Swapping residues on a minibinder for Streptomyces acyl carrier protein

The target is the acyl carrier protein from Streptomyces, and the binder is a 74-residue minibinder.

Target sequence: MSLYEPVRQCMSQHFNIPVEEITTNATLNDLGMDSLALIELVCVLKEEVHPGLSDADVAVTPDSTFSQAVQAVEAAVASLNAPTDSFPSAALRAAVQK
Starting binder sequence: SIEDYYIRELLVVIRELEYYIYRVRDKRAQRRFLREAERELFYLYPEVRGMPRAMRVLRKALRLHRELKAIAAA

Co-folded model of the target and the binder:
């Protein structure tokens, strides 16, 4: 599931950026977001998109594109939802499935 | 409590940001204060991350800083 549109709408609403300007290749700096705005963005996303997010888990800089920022958020969310059985042991997985 | 201490520190920054938004017309003074407030907020953030009430106060300070930055640039 992509968080592209939820993050885009959240950014537009909270930072008063026209959604038309939030395009795949626009950098966060192009959108007027400095390092403090990025801290604010993670706080907003934690509150409105996914409460489990931590700023430590979202690796973005002002030079990141919007697409890269969405990917960083998706990666952080995926790490929160990752299955605990990611070990490579196919035999163990087969035994559990019995 | 240590969280209450940081909340009080953040409220001082907020009060100063509001003063520069509503009472100061000198763009140079506003930009100078923006740099000072930026340093203070970067210092406070690692101290308050993980403290829910202080983080909500920090979020307000960050929004006010962004607002003042837009005013100073206009």
């Amino acid at each position: 599931m992509s968080l592209y549109e939820p993050v885009r709408q959240c950014m537009s609403q909270h930072f008063n950026i026209p959604v038309e300007e939030i395009t795949t290749n626009a950098t966060l700096n192009d959108l007027g977001m400095d390092s403090l705005a990025l801290i604010e963005l993670v706080c907003v996303l934690k509150e409105e998109v996914h409460p489990g997010l931590s700023d430590a888990d979202v690796a973005v800089t002002p030079d990141s594109t919007f697409s890269q920022a969405v990917q960083a958020v998706e990666a952080a969310v995926a790490s929160l939802n990752a299955p605990t059985d990611s070990f490579p042991s196919a035999a163990l997985r087969a035994a559990v499935q019995k | 409590s240590i969280e209450d201490y940081y909340i009080r520190e953040l409220l001082v920054v907020i009060r100063e940001l509001e003063y520069y938004i509503y009472r100061v017309r000198d763009k140079r003074a506003q930009r100078r204060f923006l740099r000072e407030a930026e340093r203070e907020l970067f210092y406070l953030y690692p101290e308050v991350r993980g403290m829910p009430r202080a983080m909500r106060v920090l979020r307000k300070a960050l929004r006010l800083h962004r607002e003042l930055k837009a005013i100073a640039a206009a």

The structures here are computed, and so are the verdicts on binding: they come from how a structure prediction model rated each interface, and nothing was tested in the lab.

The first mutant carried H65R. H65 sat on the binder's third helix, where it packed against the target's L36. Binding was evaluated for this swap, which was predicted to help by a large margin, so H65R became the new parent. In the model, R65 still packed on L36 and added a salt bridge to the target's D34. The likely reason is charge: arginine is reliably positive, while histidine is mostly neutral at ordinary pH. Not every contact improved, since the binder's F42 lost its packing on S35 and I39, and the binder's E38 now lay near D34, negative beside negative.

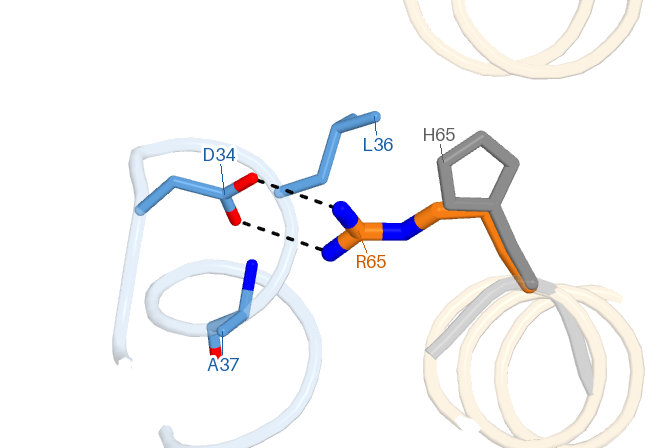
H65R beside the target's D34, L36 and A37, with the old side chain in gray, the new one in orange and the target's residues in blue. Dashes in these pictures mark polar contacts in a single prediction; the discussion ignores those that don't recur across predictions.

That E38, on helix 2, was the next position changed, in an E38L mutant. In the parent it packed on the target's L36 while its charge sat close to D34. What was modeled here was the loss of that charge, and it appeared to impair binding badly, so the parent stayed as it was. L38 did pack on both D34 and L36, but the whole binder shifted in its pose. R59 lost its packing on V44 and E47, and L62 lost I39. Leucine removed a like-charge clash on paper, yet any gain there was probably outweighed by the contacts lost elsewhere.

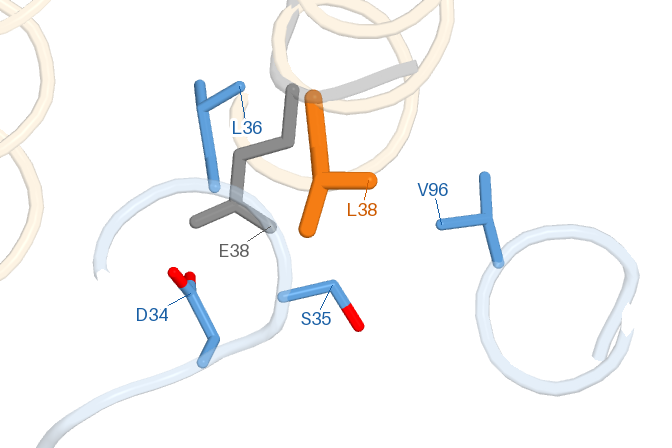
E38L near the target's D34, S35, L36 and V96.

Next came R66I, on helix 3. In the parent, R66 had three jobs: its side chain hydrogen-bonded to the backbone of the target's H14, it packed on F15, and it formed a salt bridge with E40. In the event of R66I, affinity for the target would probably decrease, and by a lot; the parent was kept. The model could not settle on a trustworthy placement for the mutant, so there are no new contacts to read. A plausible reason is that isoleucine can neither carry the charge that paired with E40 nor make a side-chain hydrogen bond.

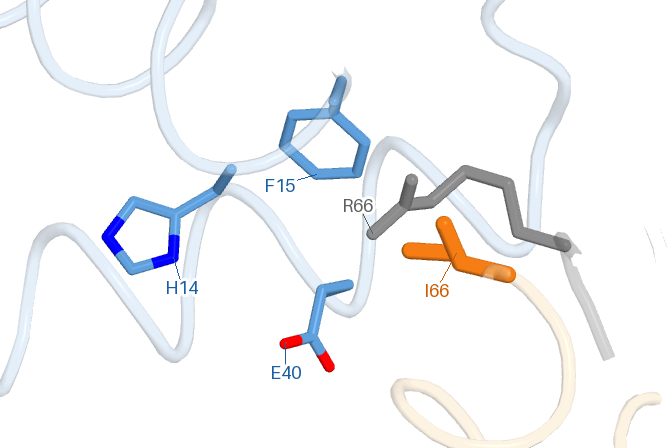
R66I near the target's H14, F15 and E40.

The following mutant combined three swaps: E38K, R66K and K69Y. E38 and R66 had the contacts just described, and K69, further along helix 3, formed a salt bridge with the target's D34. Together, the three swaps left the binder a much weaker one by prediction, and the parent stood. Again the model gave no dependable pose. K69Y did remove a positive charge that had faced D34, but with three changes made at once, the blame can't be assigned to any one of them.

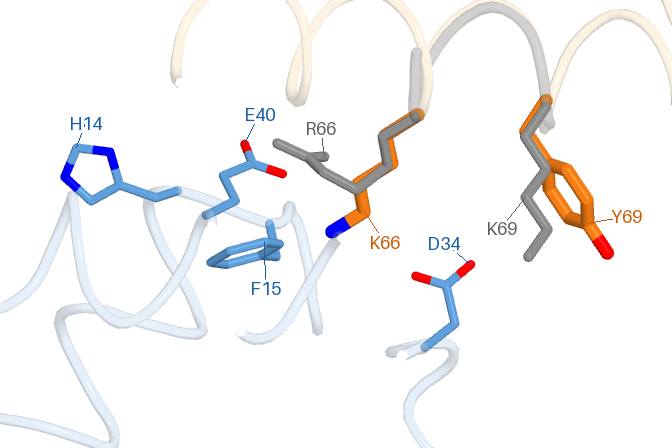
R66K and K69Y near the target's H14, F15, D34 and E40.

The next mutant paired R49G with R63Y. R49 lay in the loop after helix 2 and, in this parent, only grazed the target's D55 and A56. R63, on helix 3, came no more than loosely near E40. Binding was evaluated for the pair, which was predicted to neither help nor hurt, and the parent was not replaced. G49 still skimmed D55, and Y63 still hovered by E40. Side chains that make so little contact probably have little to lose.

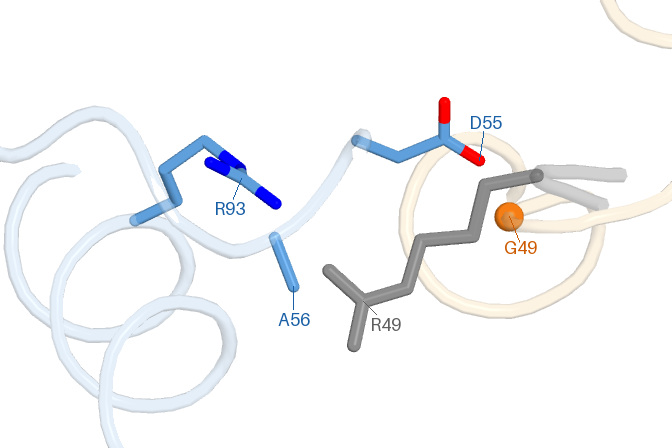
R49G near the target's D55, A56 and R93.

R59I came next, again on helix 3. R59 packed on the target's C43, V44 and E47 and also formed a salt bridge with E47. The model had this swap impairing binding, so the parent held. I59 packed on E40 and C43 but had no partner for E47's charge, and the neighboring L62 lost its contact with I39. Isoleucine suits a greasy patch, but this one is edged with acids, which probably favors a long, positive side chain.

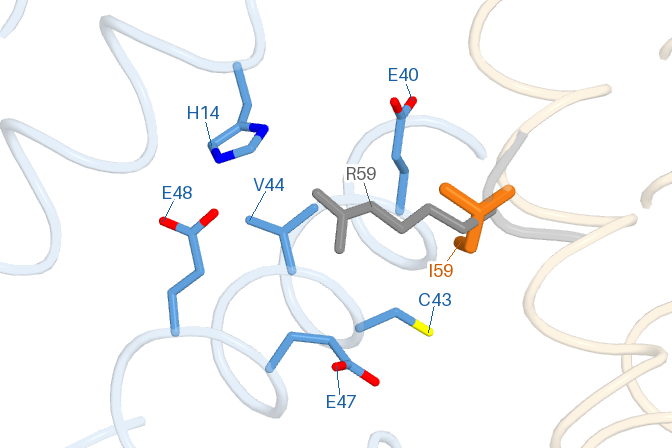
R59I near the target's H14, E40, C43, V44, E47 and E48.

Position 66 then came up by itself, as R66K. The parent's R66 held H14's backbone, F15 and E40, as before. With lysine there, affinity for the target would probably decrease, though not as drastically as with isoleucine, and R66 was retained. K66 kept the hydrogen bond to H14's backbone, the packing on F15 and the salt bridge with E40. The listed contacts therefore don't explain the drop. At most, they suggest that a positive charge is useful here but not sufficient.

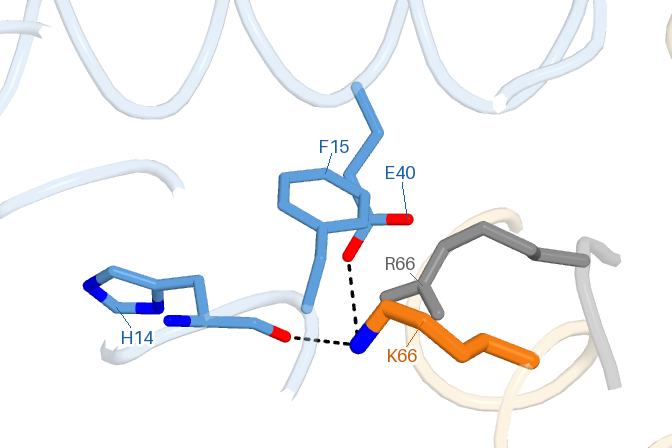
R66K near the target's H14, F15 and E40.

The R65Y mutant returned to the first position changed. R65 bridged to D34 and packed on L36. The swap left the binder a weaker one in the model's estimate, and R65 stayed in the parent. Y65 kept its packing on L36 but lost the salt bridge. Some things improved: F42 regained S35 and I39, L41 picked up L36, and E38 no longer crowded D34. Those gains apparently did not make up for the lost charge pairing.

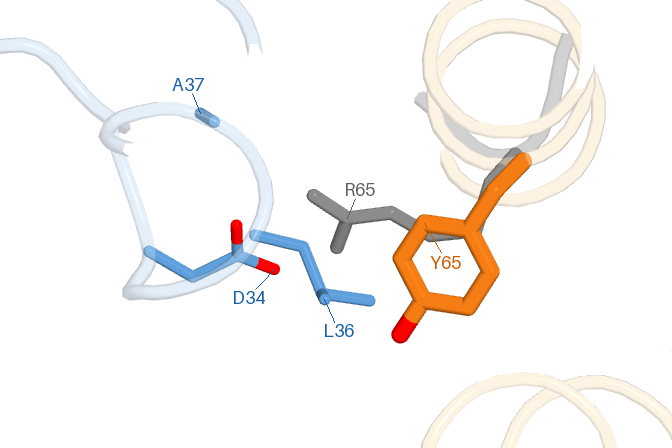
R65Y near the target's D34, L36 and A37.

A related mutant joined R65Y to E38K. In the parent, E38 packed on L36 with its charge near D34, and R65 bridged to D34 while packing on L36. Binding was evaluated for the pair, which was predicted to hurt, so neither swap was carried forward. Locally the swaps looked sensible: K38 formed a salt bridge with D34, and Y65 hydrogen-bonded to it. But R59 lost its packing on C43, V44 and E47. Moving the positive charge from one helix to the other may have satisfied D34 at the expense of contacts further along.

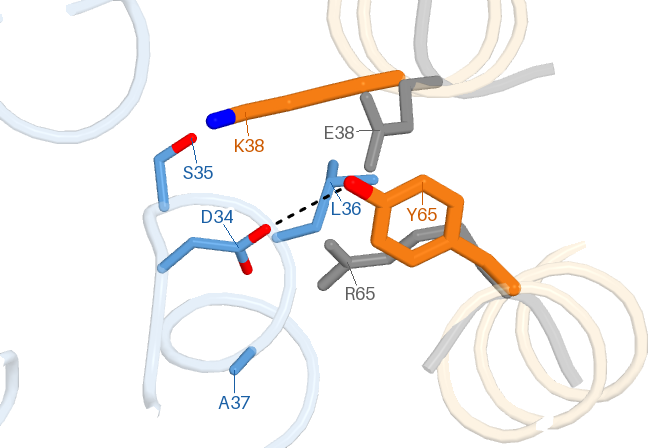
E38K and R65Y near the target's D34, S35, L36 and A37.

F42R was next, on helix 2, where the parent's F42 packed on L36. What was modeled was an aromatic ring giving way to a long, charged side chain, and it appeared to enhance binding, so F42R joined the parent. R42 still packed on L36, and no other contact changed. Arginine's carbon chain can lie against a greasy residue while its positive charge suits an acidic surface, which may be why it did well, though the contacts alone don't show it.

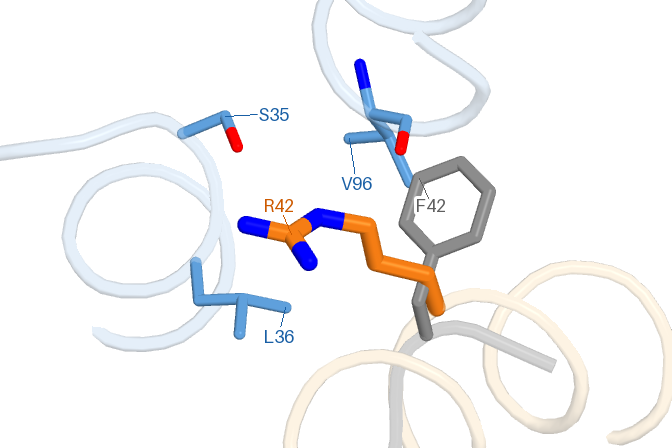
F42R near the target's S35, L36 and V96.

The L62V mutant trimmed a side chain in the middle of helix 3. L62 packed on the target's L36, I39 and E40. In the event of this swap, affinity for the target would probably decrease sharply, and leucine was kept. The model had no firm placement for the mutant. Valine is just as greasy but smaller, so it may fill this spot less well.

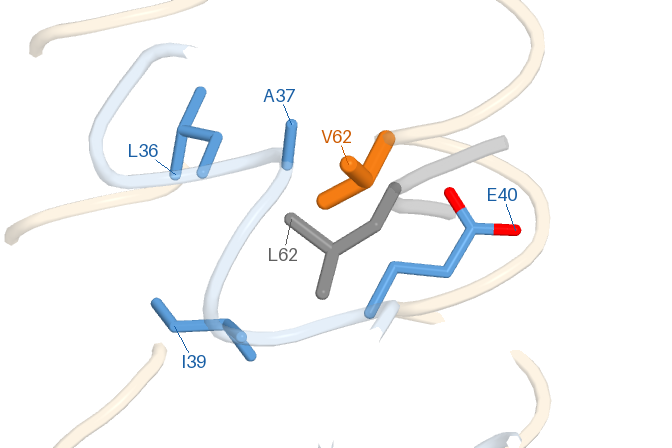
L62V near the target's L36, A37, I39 and E40.

The next mutant carried V12R and Y45N. V12, on helix 1, had no steady contact with the target, while Y45, on helix 2, packed on I39. The pair left the binder a stronger one, according to the model, and both swaps entered the parent. R12 still touched nothing on the target. N45 kept I39 and gained a hydrogen bond to D55, and R42 gained one to S35. The new polar contacts are a reasonable explanation, but the two swaps were not separated.

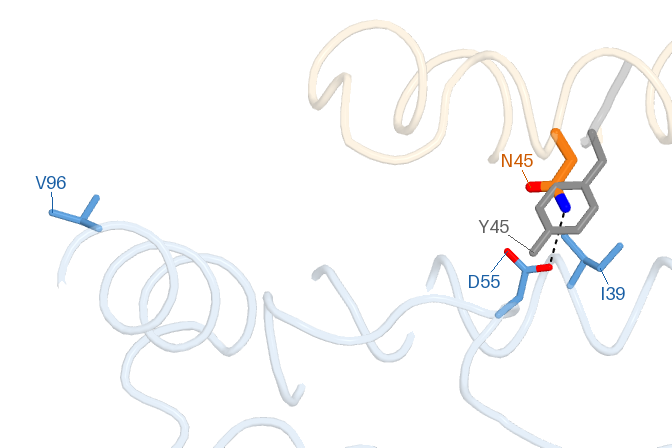
Y45N near the target's I39, D55 and V96.

Three helix 3 positions changed together in R59Y, L62N and R65F. By now R59 bridged to both E47 and E48 while packing on C43, V44 and E47. L62 covered L36, I39 and E40, and R65 paired with D34 and packed on L36. Binding was evaluated for the trio, which was predicted to hurt severely, and the parent was unchanged. No convincing pose emerged. The set removed two positive charges and a greasy side chain, all from well-used positions, but the individual shares can't be told apart.

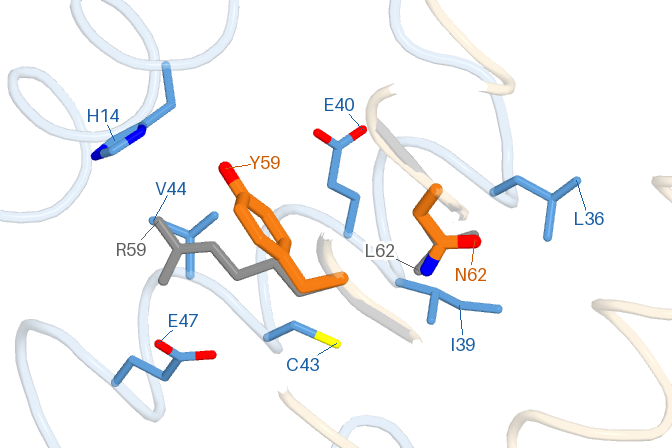
R59Y and L62N near the target's H14, L36, I39, E40, C43, V44 and E47.

Another trio, L11E, Q30H and K60E, lay away from the interface. L11 on helix 1, Q30 on helix 2 and K60 on helix 3 all lacked steady contact with the target. The modeled effect of the three swaps appeared to be enhanced binding, and they were added to the parent. None of the new residues touched the target either, so the contacts offer no explanation.

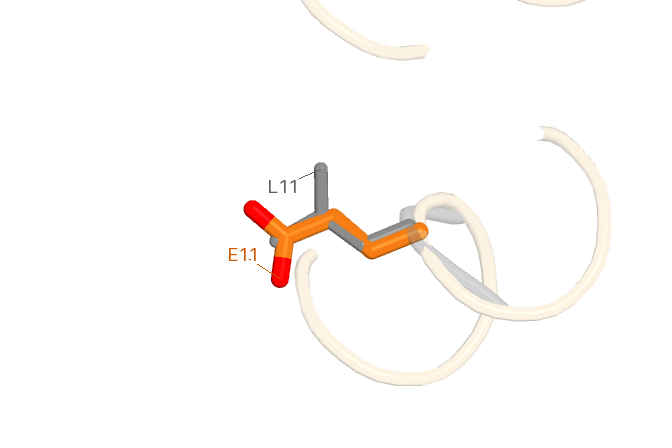
L11E, with no target residue close enough to be drawn.

The next mutant combined R49H and R56N. In this parent, R49 formed a salt bridge with D55 and packed on A56, while R56, at the start of helix 3, packed on E47. With both swaps in place, affinity for the target would probably decrease a great deal, and the parent was kept. H49 managed a hydrogen bond to D55, N56 drew back from E47, and R59 lost its packing on E47 and its bridge to E48. Less positive charge facing these acids is a likely factor, though the two swaps can't be weighed separately.

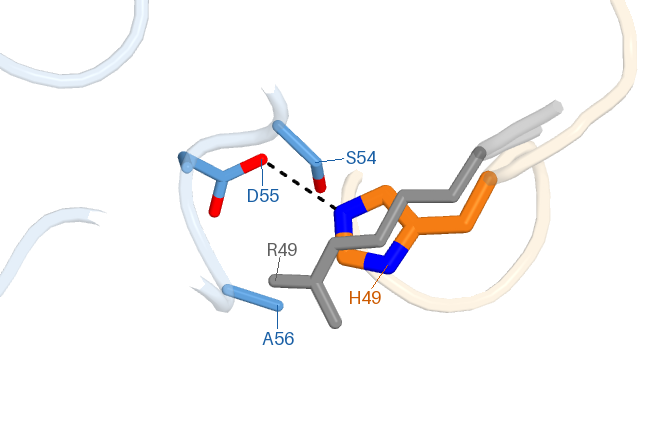
R49H near the target's S54, D55 and A56.

R59S and R63G formed the next mutant. R59 had its full set of contacts with C43, V44, E47 and E48, and R63 still sat only loosely by E40. The pair left the binder a far weaker one by prediction, and neither swap was adopted. The model found no pose it could trust. Serine is short and uncharged, so it probably can't do what R59 did, but glycine can also loosen a helix, and R63G may share the blame.

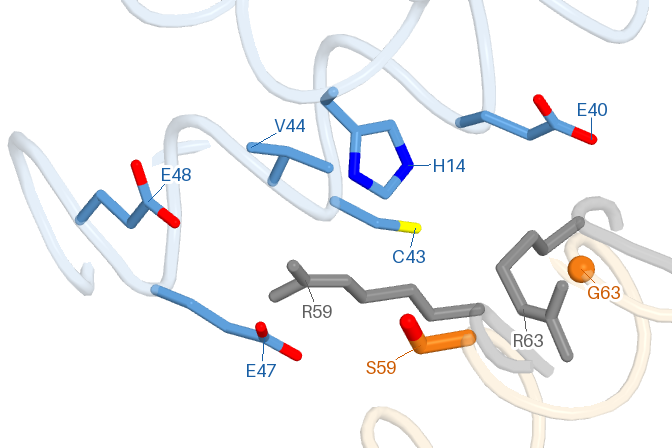
R59S and R63G near the target's H14, E40, C43, V44, E47 and E48.

That made the L11E, Q30H and K60E mutant the best overall, with H65R, F42R, V12R and Y45N also on board. It was predicted to bind far better than the starting design.

Final binder sequence: SIEDYYIRELERVIRELEYYIYRVRDKRAHRRFLREAERELRYLNPEVRGMPRAMRVLREALRLRRELKAIAAA

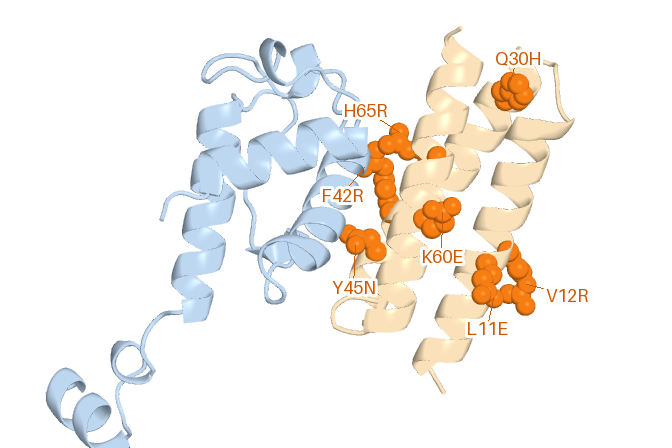
The whole final complex, with the target in pale blue, the binder in pale orange and the side chains that differ from the start shown as orange spheres.

The predictions favor a binder that meets this acidic target with positive charge around a small greasy center. Helix 3 carries most of the interface. Position 62 wants leucine, since even valine was predicted to be much worse. Positions 59, 65 and 66 want arginine, facing E47 and E48, D34, and E40 respectively. Isoleucine did poorly at 59 and 66, tyrosine at 65, and even lysine fell short at 66. K69 also pairs with D34, but it was only changed alongside other residues.

On helix 2, arginine looks better than phenylalanine at 42, and asparagine at 45 is promising, though it arrived with V12R. E38 is best left alone: its charge looks awkward beside D34, yet leucine was much worse, and lysine only appeared in losing combinations. R49 and R56 are reasonable to keep near D55 and E47, with less certainty, because glycine at 49 cost nothing in an earlier parent, when paired with R63Y. Above all, avoid trading the arginines that face the target's acids for greasy or short side chains.